Q: The target is an Immunity protein 35 domain-containing protein from Burkholderiales.

Target sequence: MDFSKARRIAEAWVDIVTESNSELDRDLTITKPYGWMFCWNSKKFLADRTVEENALVGNVPIFIDRVNGELLCVGPFGLAGPRGVHWFAEYEASIPPARLLMTPEQPHWES

Starting minibinder: SRKEHLKKLKKKYAKYGIDIKYEDGEVLITVYFPIGLPDDASEEEVEEFEKNLKDLLRDFLRDLAQ

Structure prediction before any mutation:
């Protein structure tokens, strides 16, 4: 799976979950050899980060694994707890070590 | 009850890779959704996948909110 397809899927997820009120935070995207973690926030906050009232709370990142073609999102509604963080560390520990050595595909946000 | 409702949702959505746990008053949802798109997928195949994903998420979130 390439970044373009992963991005479309993450955008579709955020669009549905938030009824089009949110979009991906491109600057916070985390690139791994085996996929991408997409952060997101309200469109209003991303348009003006100085208005802190528009920043979402509990907006869990979306991870897409480019190798096995899985979308992972751990628990809506307050997933900033230790279980969410611990779960991703366990996920990364479970993948074959060869995937950690793959050449990452850097995000490209332009068509 | 809320616990019984969540048990029903867990059974209903398990085949789509959505797991629900209710522990100590917290709801934890894990999504393992197999995308299954080949690297050379056509635009139509990608659009159909997006539609199916959107339909699934709409149904799940609607059920969860009840």
């Amino acid at each position: 799976m390439d970044f373009s397809k992963a991005r479309r899927i993450a955008e579709a997820w955020v669009d549905i979950v938030t009824e089009s009120n949110s979009e991906l935070d491109r600057d916070l995207t985390i690139t791994k050899p085996y996929g991408w973690m997409f952060c997101w926030n309200s469109k209003k906050f991303l348009a003006d980060r100085t208005v802190e009232e528009n920043a979402l709370v509990g907006n869990v990142p979306i991870f897409i694994d480019r190798v096995n073609g899985e979308l992972l999102c751990v628990g809506p509604f307050g997933l900033a707890g230790p279980r969410g963080v611990h779960w991703f560390a366990e996920y990364e520990a479970s993948i074959p070590p060869a995937r950690l050595l793959m050449t990452p595909e850097q995000p490209h946000w332009e068509s | 009850s809320r616990k019984e409702h969540l048990k029903k949702l867990k059974k209903k959505y398990a085949k789509y890779g959505i797991d629900i746990k209710y522990e100590d008053g917290e709801v934890l949802i894990t999504v393992y959704f197999p995308i299954g798109l080949p690297d050379d997928a056509s635009e139509e195949e990608v659009e159909e996948f997006e539609k199916n994903l959107k339909d699934l998420l709409r149904d799940f979130l609607r059920d969860l909110a009840q």

A: All structures and effects on binding discussed here are computed predictions, not measurements.

Q: What happens with G to R at position 36 and L to P at position 57 of the binder?

A: G36, in a loop, grazes the target's G69, while L57, in helix 2, rests against the target's W13. Computed binding goes down. The variant cannot be placed reliably, but proline may disrupt the helix.

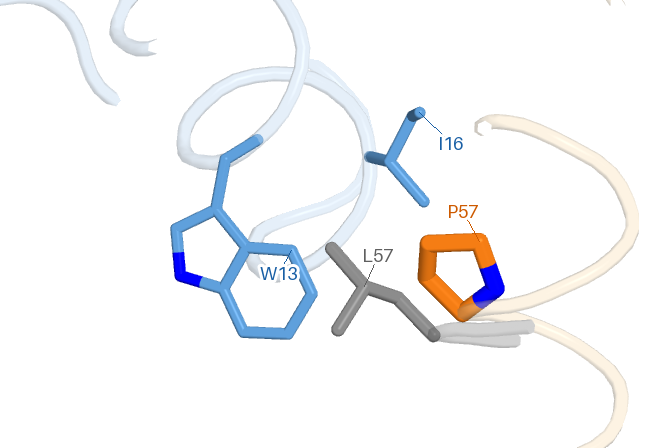
L to P at position 57 near target W13 and I16, with the old side chain gray, the new one orange and target residues blue. These views use one predicted model apiece and draw its polar contacts as dashes; the text counts only contacts that most of the models share.

Q: What about E to L at position 23 with L to F at position 37?

A: E23, in strand 1, forms a salt bridge with target R83, and loop residue L37 brushes target I9. The pair scores below the starting design. Its binding mode is uncertain, though leucine cannot replace the charge pairing.

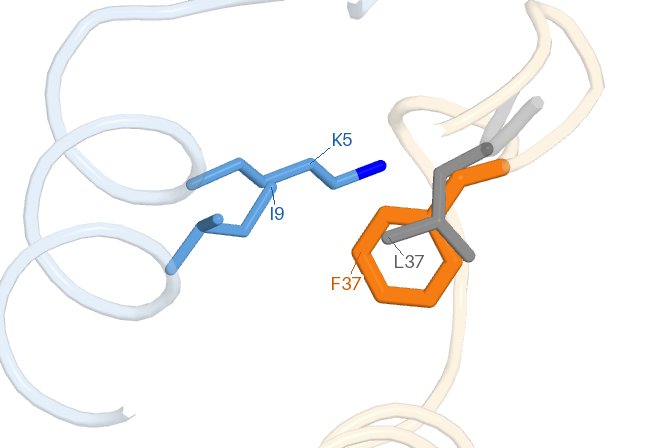
L to F at position 37, beside target K5 and I9.

Q: And F to M at position 33 with L to Y at position 53?

A: F33, in strand 2, shares a backbone hydrogen bond with target L71, and helical L53 lightly touches target I9. The changes are computed to be unfavorable. Without a dependable structure, the cause stays open.

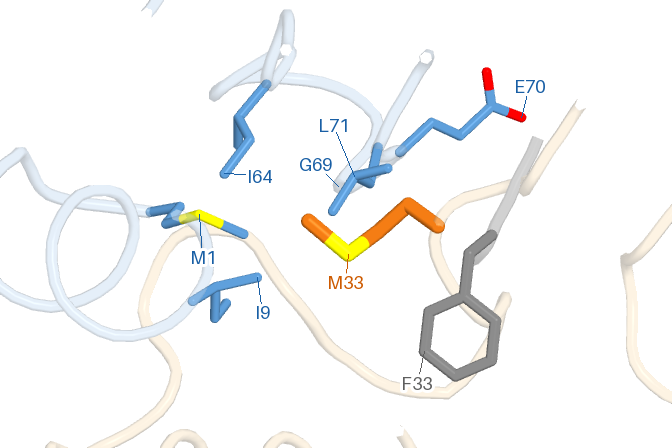
F to M at position 33, overlaid on the earlier pose near target I9 and L71.

Q: How does I to F at position 35 fare?

A: Loop residue I35 nestles against target M1, I9 and G69, bonding to the G69 backbone. Phenylalanine is predicted to destabilize the complex, so the starting design remains the current lead. No clear placement emerges; the ring may be too bulky here.

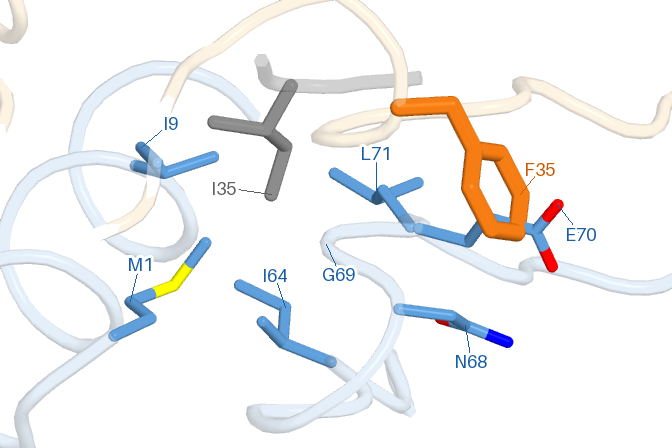
I to F at position 35, overlaid on the earlier pose near target M1, I9 and G69.

Q: What does Y to R at position 32 do?

A: Y32, in strand 2, lies against target E70 and L72. Computed binding goes up sharply, making this the current lead. Arginine keeps the L72 contact and adds a salt bridge to E70, probably because its long chain and positive tip suit these adjacent nonpolar and acidic residues. Elsewhere, binder L53 gains packing with target W13, while binder K54 loses it with target A12.

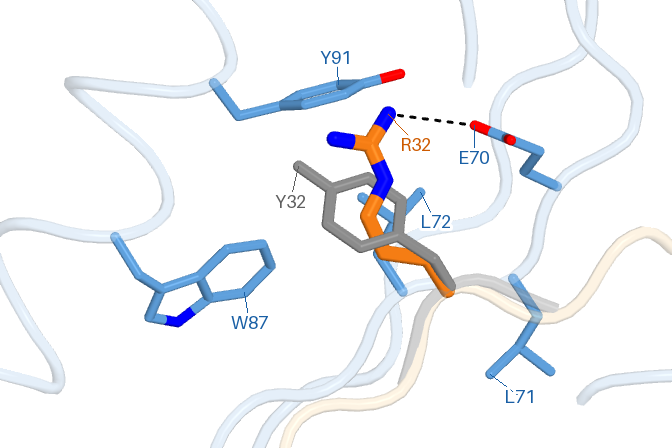
Y to R at position 32, with target E70 and L72.

Q: What about F to W at position 33 with L to S at position 37?

A: F33 bonds to the backbone of target L71, and L37 skims target I9. This variant scores far below the current lead. W33 loses that bond and only grazes target G69, while S37 has no lasting contact. The larger ring may upset the strand pairing, although serine could also contribute.

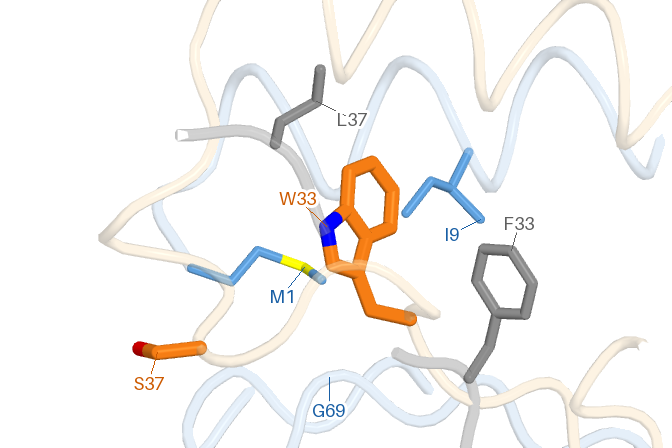
F to W at position 33 and L to S at position 37 near target M1, I9 and G69, with the old binder overlaid on the new pose.

Q: And A to Q at position 41?

A: Loop residue A41 just reaches target K5. The change is predicted to be very damaging. Yet Q41 hydrogen-bonds to K5, binder P38 and D39 gain polar contacts with it, and binder T30 meets target V74. These contacts do not explain the loss.

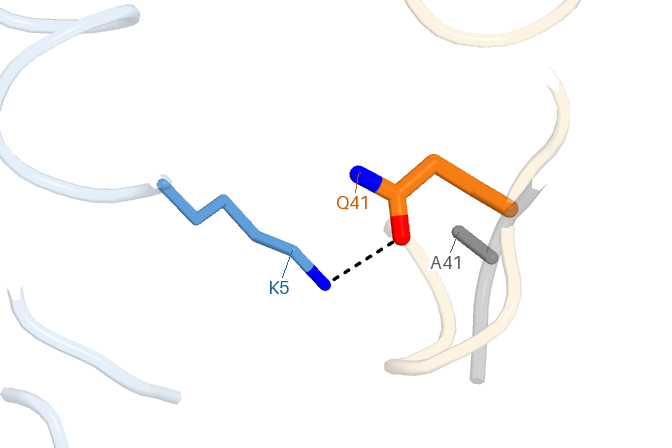
A to Q at position 41, beside target K5.

Q: What comes of V to I at position 27 with R to Y at position 32?

A: In strand 2, V27 brushes target P76, and R32 engages target E70 and L72. Computed binding drops steeply. The arrangement is uncertain, but losing the E70 salt bridge is a likely cause, given the earlier comparison of tyrosine and arginine.

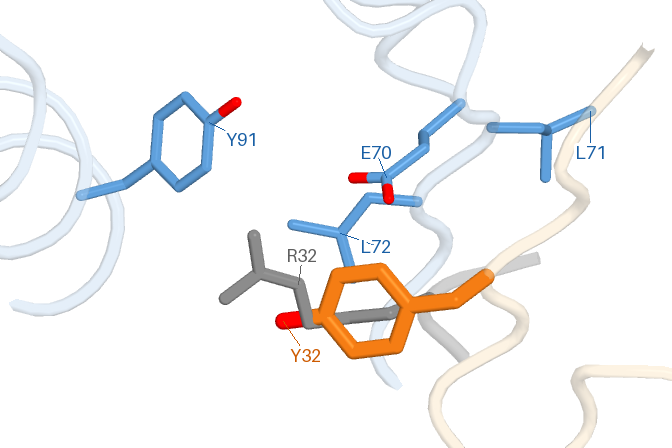
R to Y at position 32, with target E70 and L72.

Q: How about L to Q at position 57?

A: In the current lead, L57 sits against target W13 and I16. Glutamine is predicted to destabilize the complex greatly. No trustworthy structure results, but a polar amide probably suits this hydrophobic patch poorly.

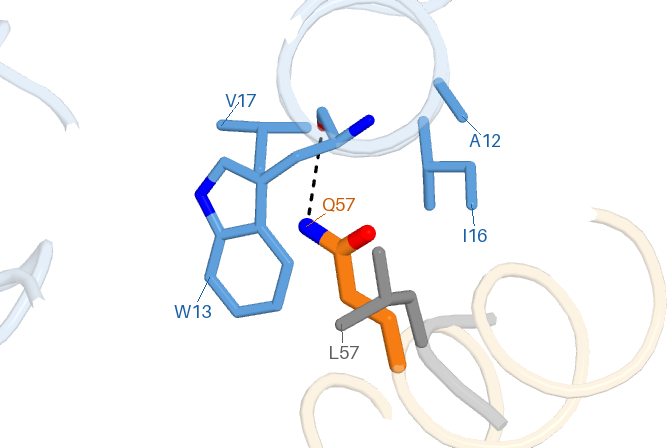
L to Q at position 57, near target W13 and I16.

Q: And L to V at position 53 with L to I at position 61?

A: Along helix 2, L53 leans on target W13, and L61 skims target I16 and V17. The pair is computed to be highly unfavorable. V53 still meets W13 and I61 still grazes V17, so contacts explain little. Both new residues branch close to the backbone, which may weaken the helix.

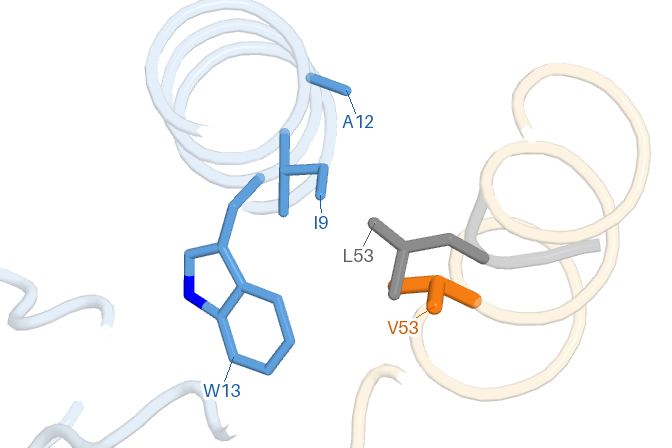
L to V at position 53, with target I9, A12 and W13.

Q: What happens with L to P at position 28 and D to P at position 39?

A: L28, in strand 2, contacts target G75, and loop residue D39 hydrogen-bonds to target M1 and K5. Computed binding falls a long way, leaving no reliable placement. Proline lacks a backbone amide hydrogen and restricts shape, so it could distort either segment.

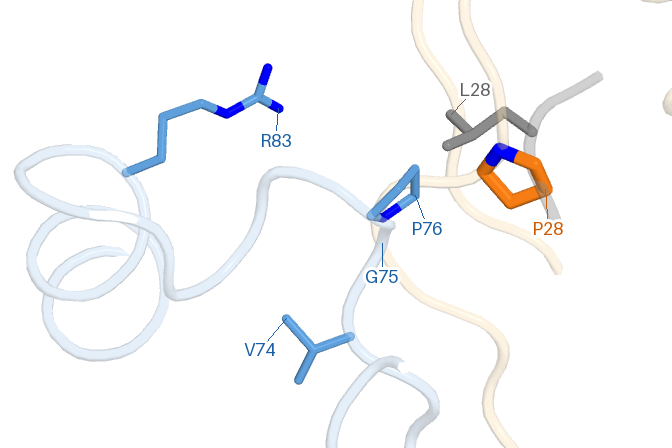
L to P at position 28, near target V74, G75 and P76.

Q: What about E to Y at position 47 with L to V at position 61?

A: Both helix residues make only light contact, E47 with target R8 and L61 with target I16 and V17. The variant scores far below the current lead. Y47 finds no steady partner, although V61 settles against target F77. Removing a negative charge near R8 or weakening the helix might be responsible.

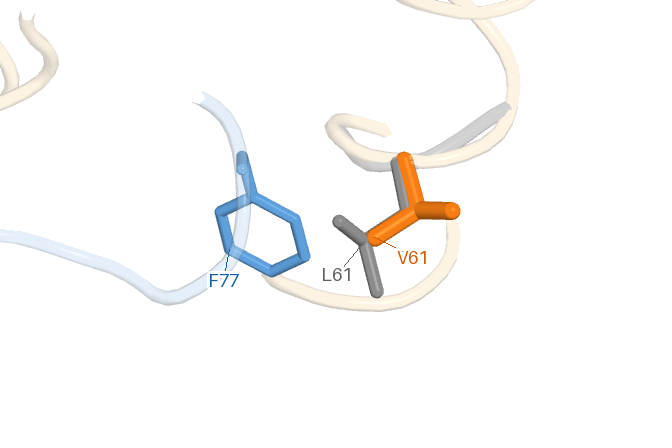
L to V at position 61 near target F77, with the old binder overlaid on the new pose.

Q: And K to D at position 21 with F to I at position 33?

A: K21, in strand 1, has no consistent target contact, while F33 bonds to the backbone of target L71. Together the changes are predicted to be advantageous, and both enter the current lead. D21 forms a salt bridge and a backbone hydrogen bond with target R83, I33 keeps the L71 bond, and binder V46 gains contact with target K5. Reversing the charge near R83 plausibly helps, but neither change is isolated.

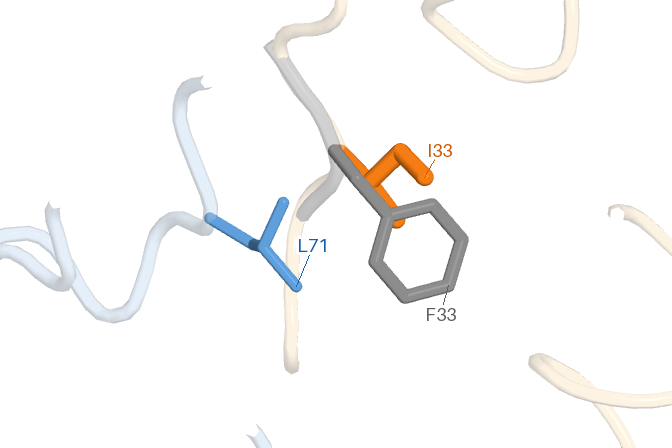
F to I at position 33, beside target L71.

Q: How do E to I at position 26 and V to I at position 31 fare?

A: In strand 2, E26 makes a salt bridge and a backbone hydrogen bond with target R83. V31 touches target W13 and C73, bonding to the C73 backbone. Computed binding goes down. I31 preserves its contacts, but I26 loses R83, and binder L61 loses target F77. The missing charge pair may be the cost.

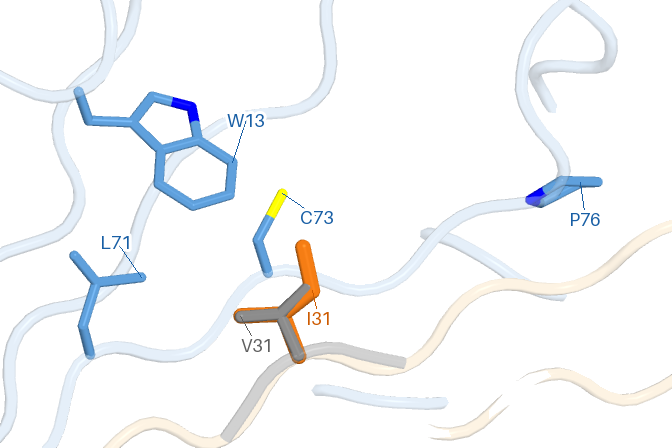
V to I at position 31, with target W13 and C73.

Q: What about I to L at position 33 with L to I at position 53?

A: I33 holds the backbone bond to target L71, and L53 lightly touches target I9, W13, I16 and L71. The swap is predicted to be severely damaging. L33 retains the bond and I53 rests against W13 and I16, so contacts offer no clear explanation. Isoleucine's general preference for strands, and leucine's for helices, may matter.

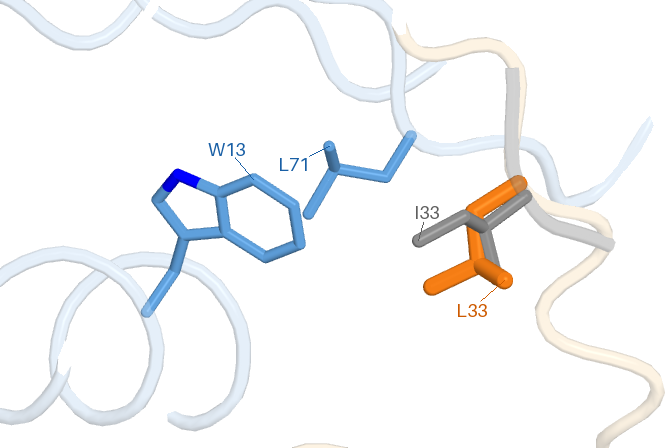
I to L at position 33, near target W13 and L71.

Q: And R to W at position 32 with I to A at position 35?

A: R32 pairs with target E70 and lies along L72. I35 contacts target M1, I9 and G69 through L71, with a backbone bond to G69. The variant is computed to be strongly unfavorable. W32 touches target E70, L72, W87 and Y91, but a hydrogen bond replaces the salt bridge, and A35 merely brushes G69 and E70. The added aromatic contact apparently cannot offset the lost charge and loop packing.

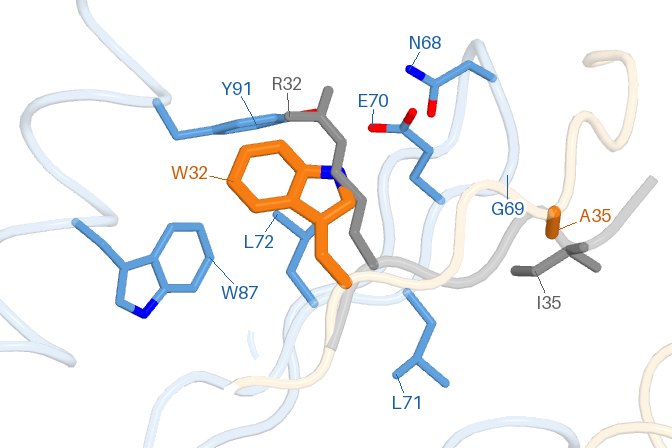
R to W at position 32 and I to A at position 35, with target G69, E70, L72, W87 and Y91.

Q: What comes of L to F at position 28 with F to A at position 49?

A: L28 now lies against target R83 and G84, and helical F49 against target I9. The pair is predicted to stabilize the complex and is kept. F28 spreads over target V74, G75 and R83, while A49 scarcely reaches I9. In the binder's loop, G36 gains a backbone bond to target G69 and L37 meets target M1 and I9, though I35 loses some packing. The new ring may cover the target better, or alanine may give the loop room.

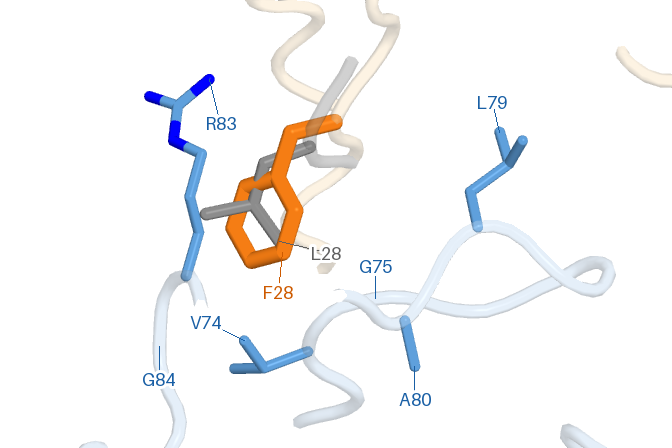
L to F at position 28, with target V74, G75 and R83.

Q: Which design is best overall?

A: That variant, which carries D21, F28, R32, I33 and A49 and scores far above the start in predicted binding.

Its sequence: SRKEHLKKLKKKYAKYGIDIDYEDGEVFITVRIPIGLPDDASEEEVEEAEKNLKDLLRDFLRDLAQ

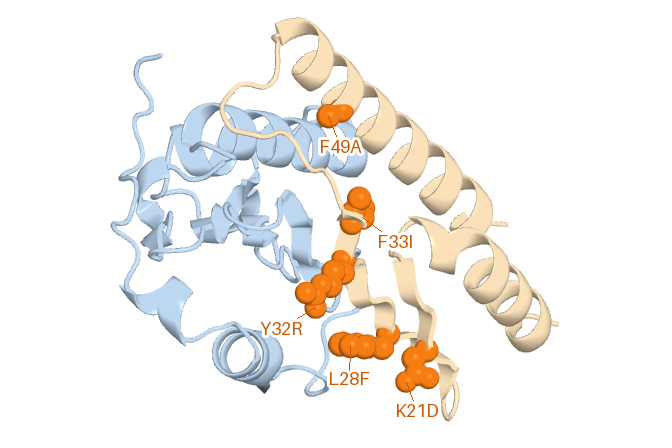
The whole final complex, with the target pale blue, the binder pale orange and side chains that differ from the start as orange spheres.

Q: What does this target want from a binder?

A: The predictions favor a strand and loop whose backbone at positions 29, 31, 33 and 35 pairs with target G75, C73, L71 and G69. Arginine at binder position 32, facing target E70 and L72, has the clearest support. Isoleucine at 35 suits target M1 and I9, and helix leucines at 53, 57 and 61 cover target W13, I16, V17 and F77. Acidic binder residues complement target R83 and R8, although D21, like F28, I33 and A49, is supported only as part of a pair.

The predictions disfavor phenylalanine at binder position 35 and glutamine at 57. Paired changes also argue against aromatics at 32, prolines at the interface, and valine or isoleucine at 53 and 61. Extra contacts alone do not ensure better computed binding.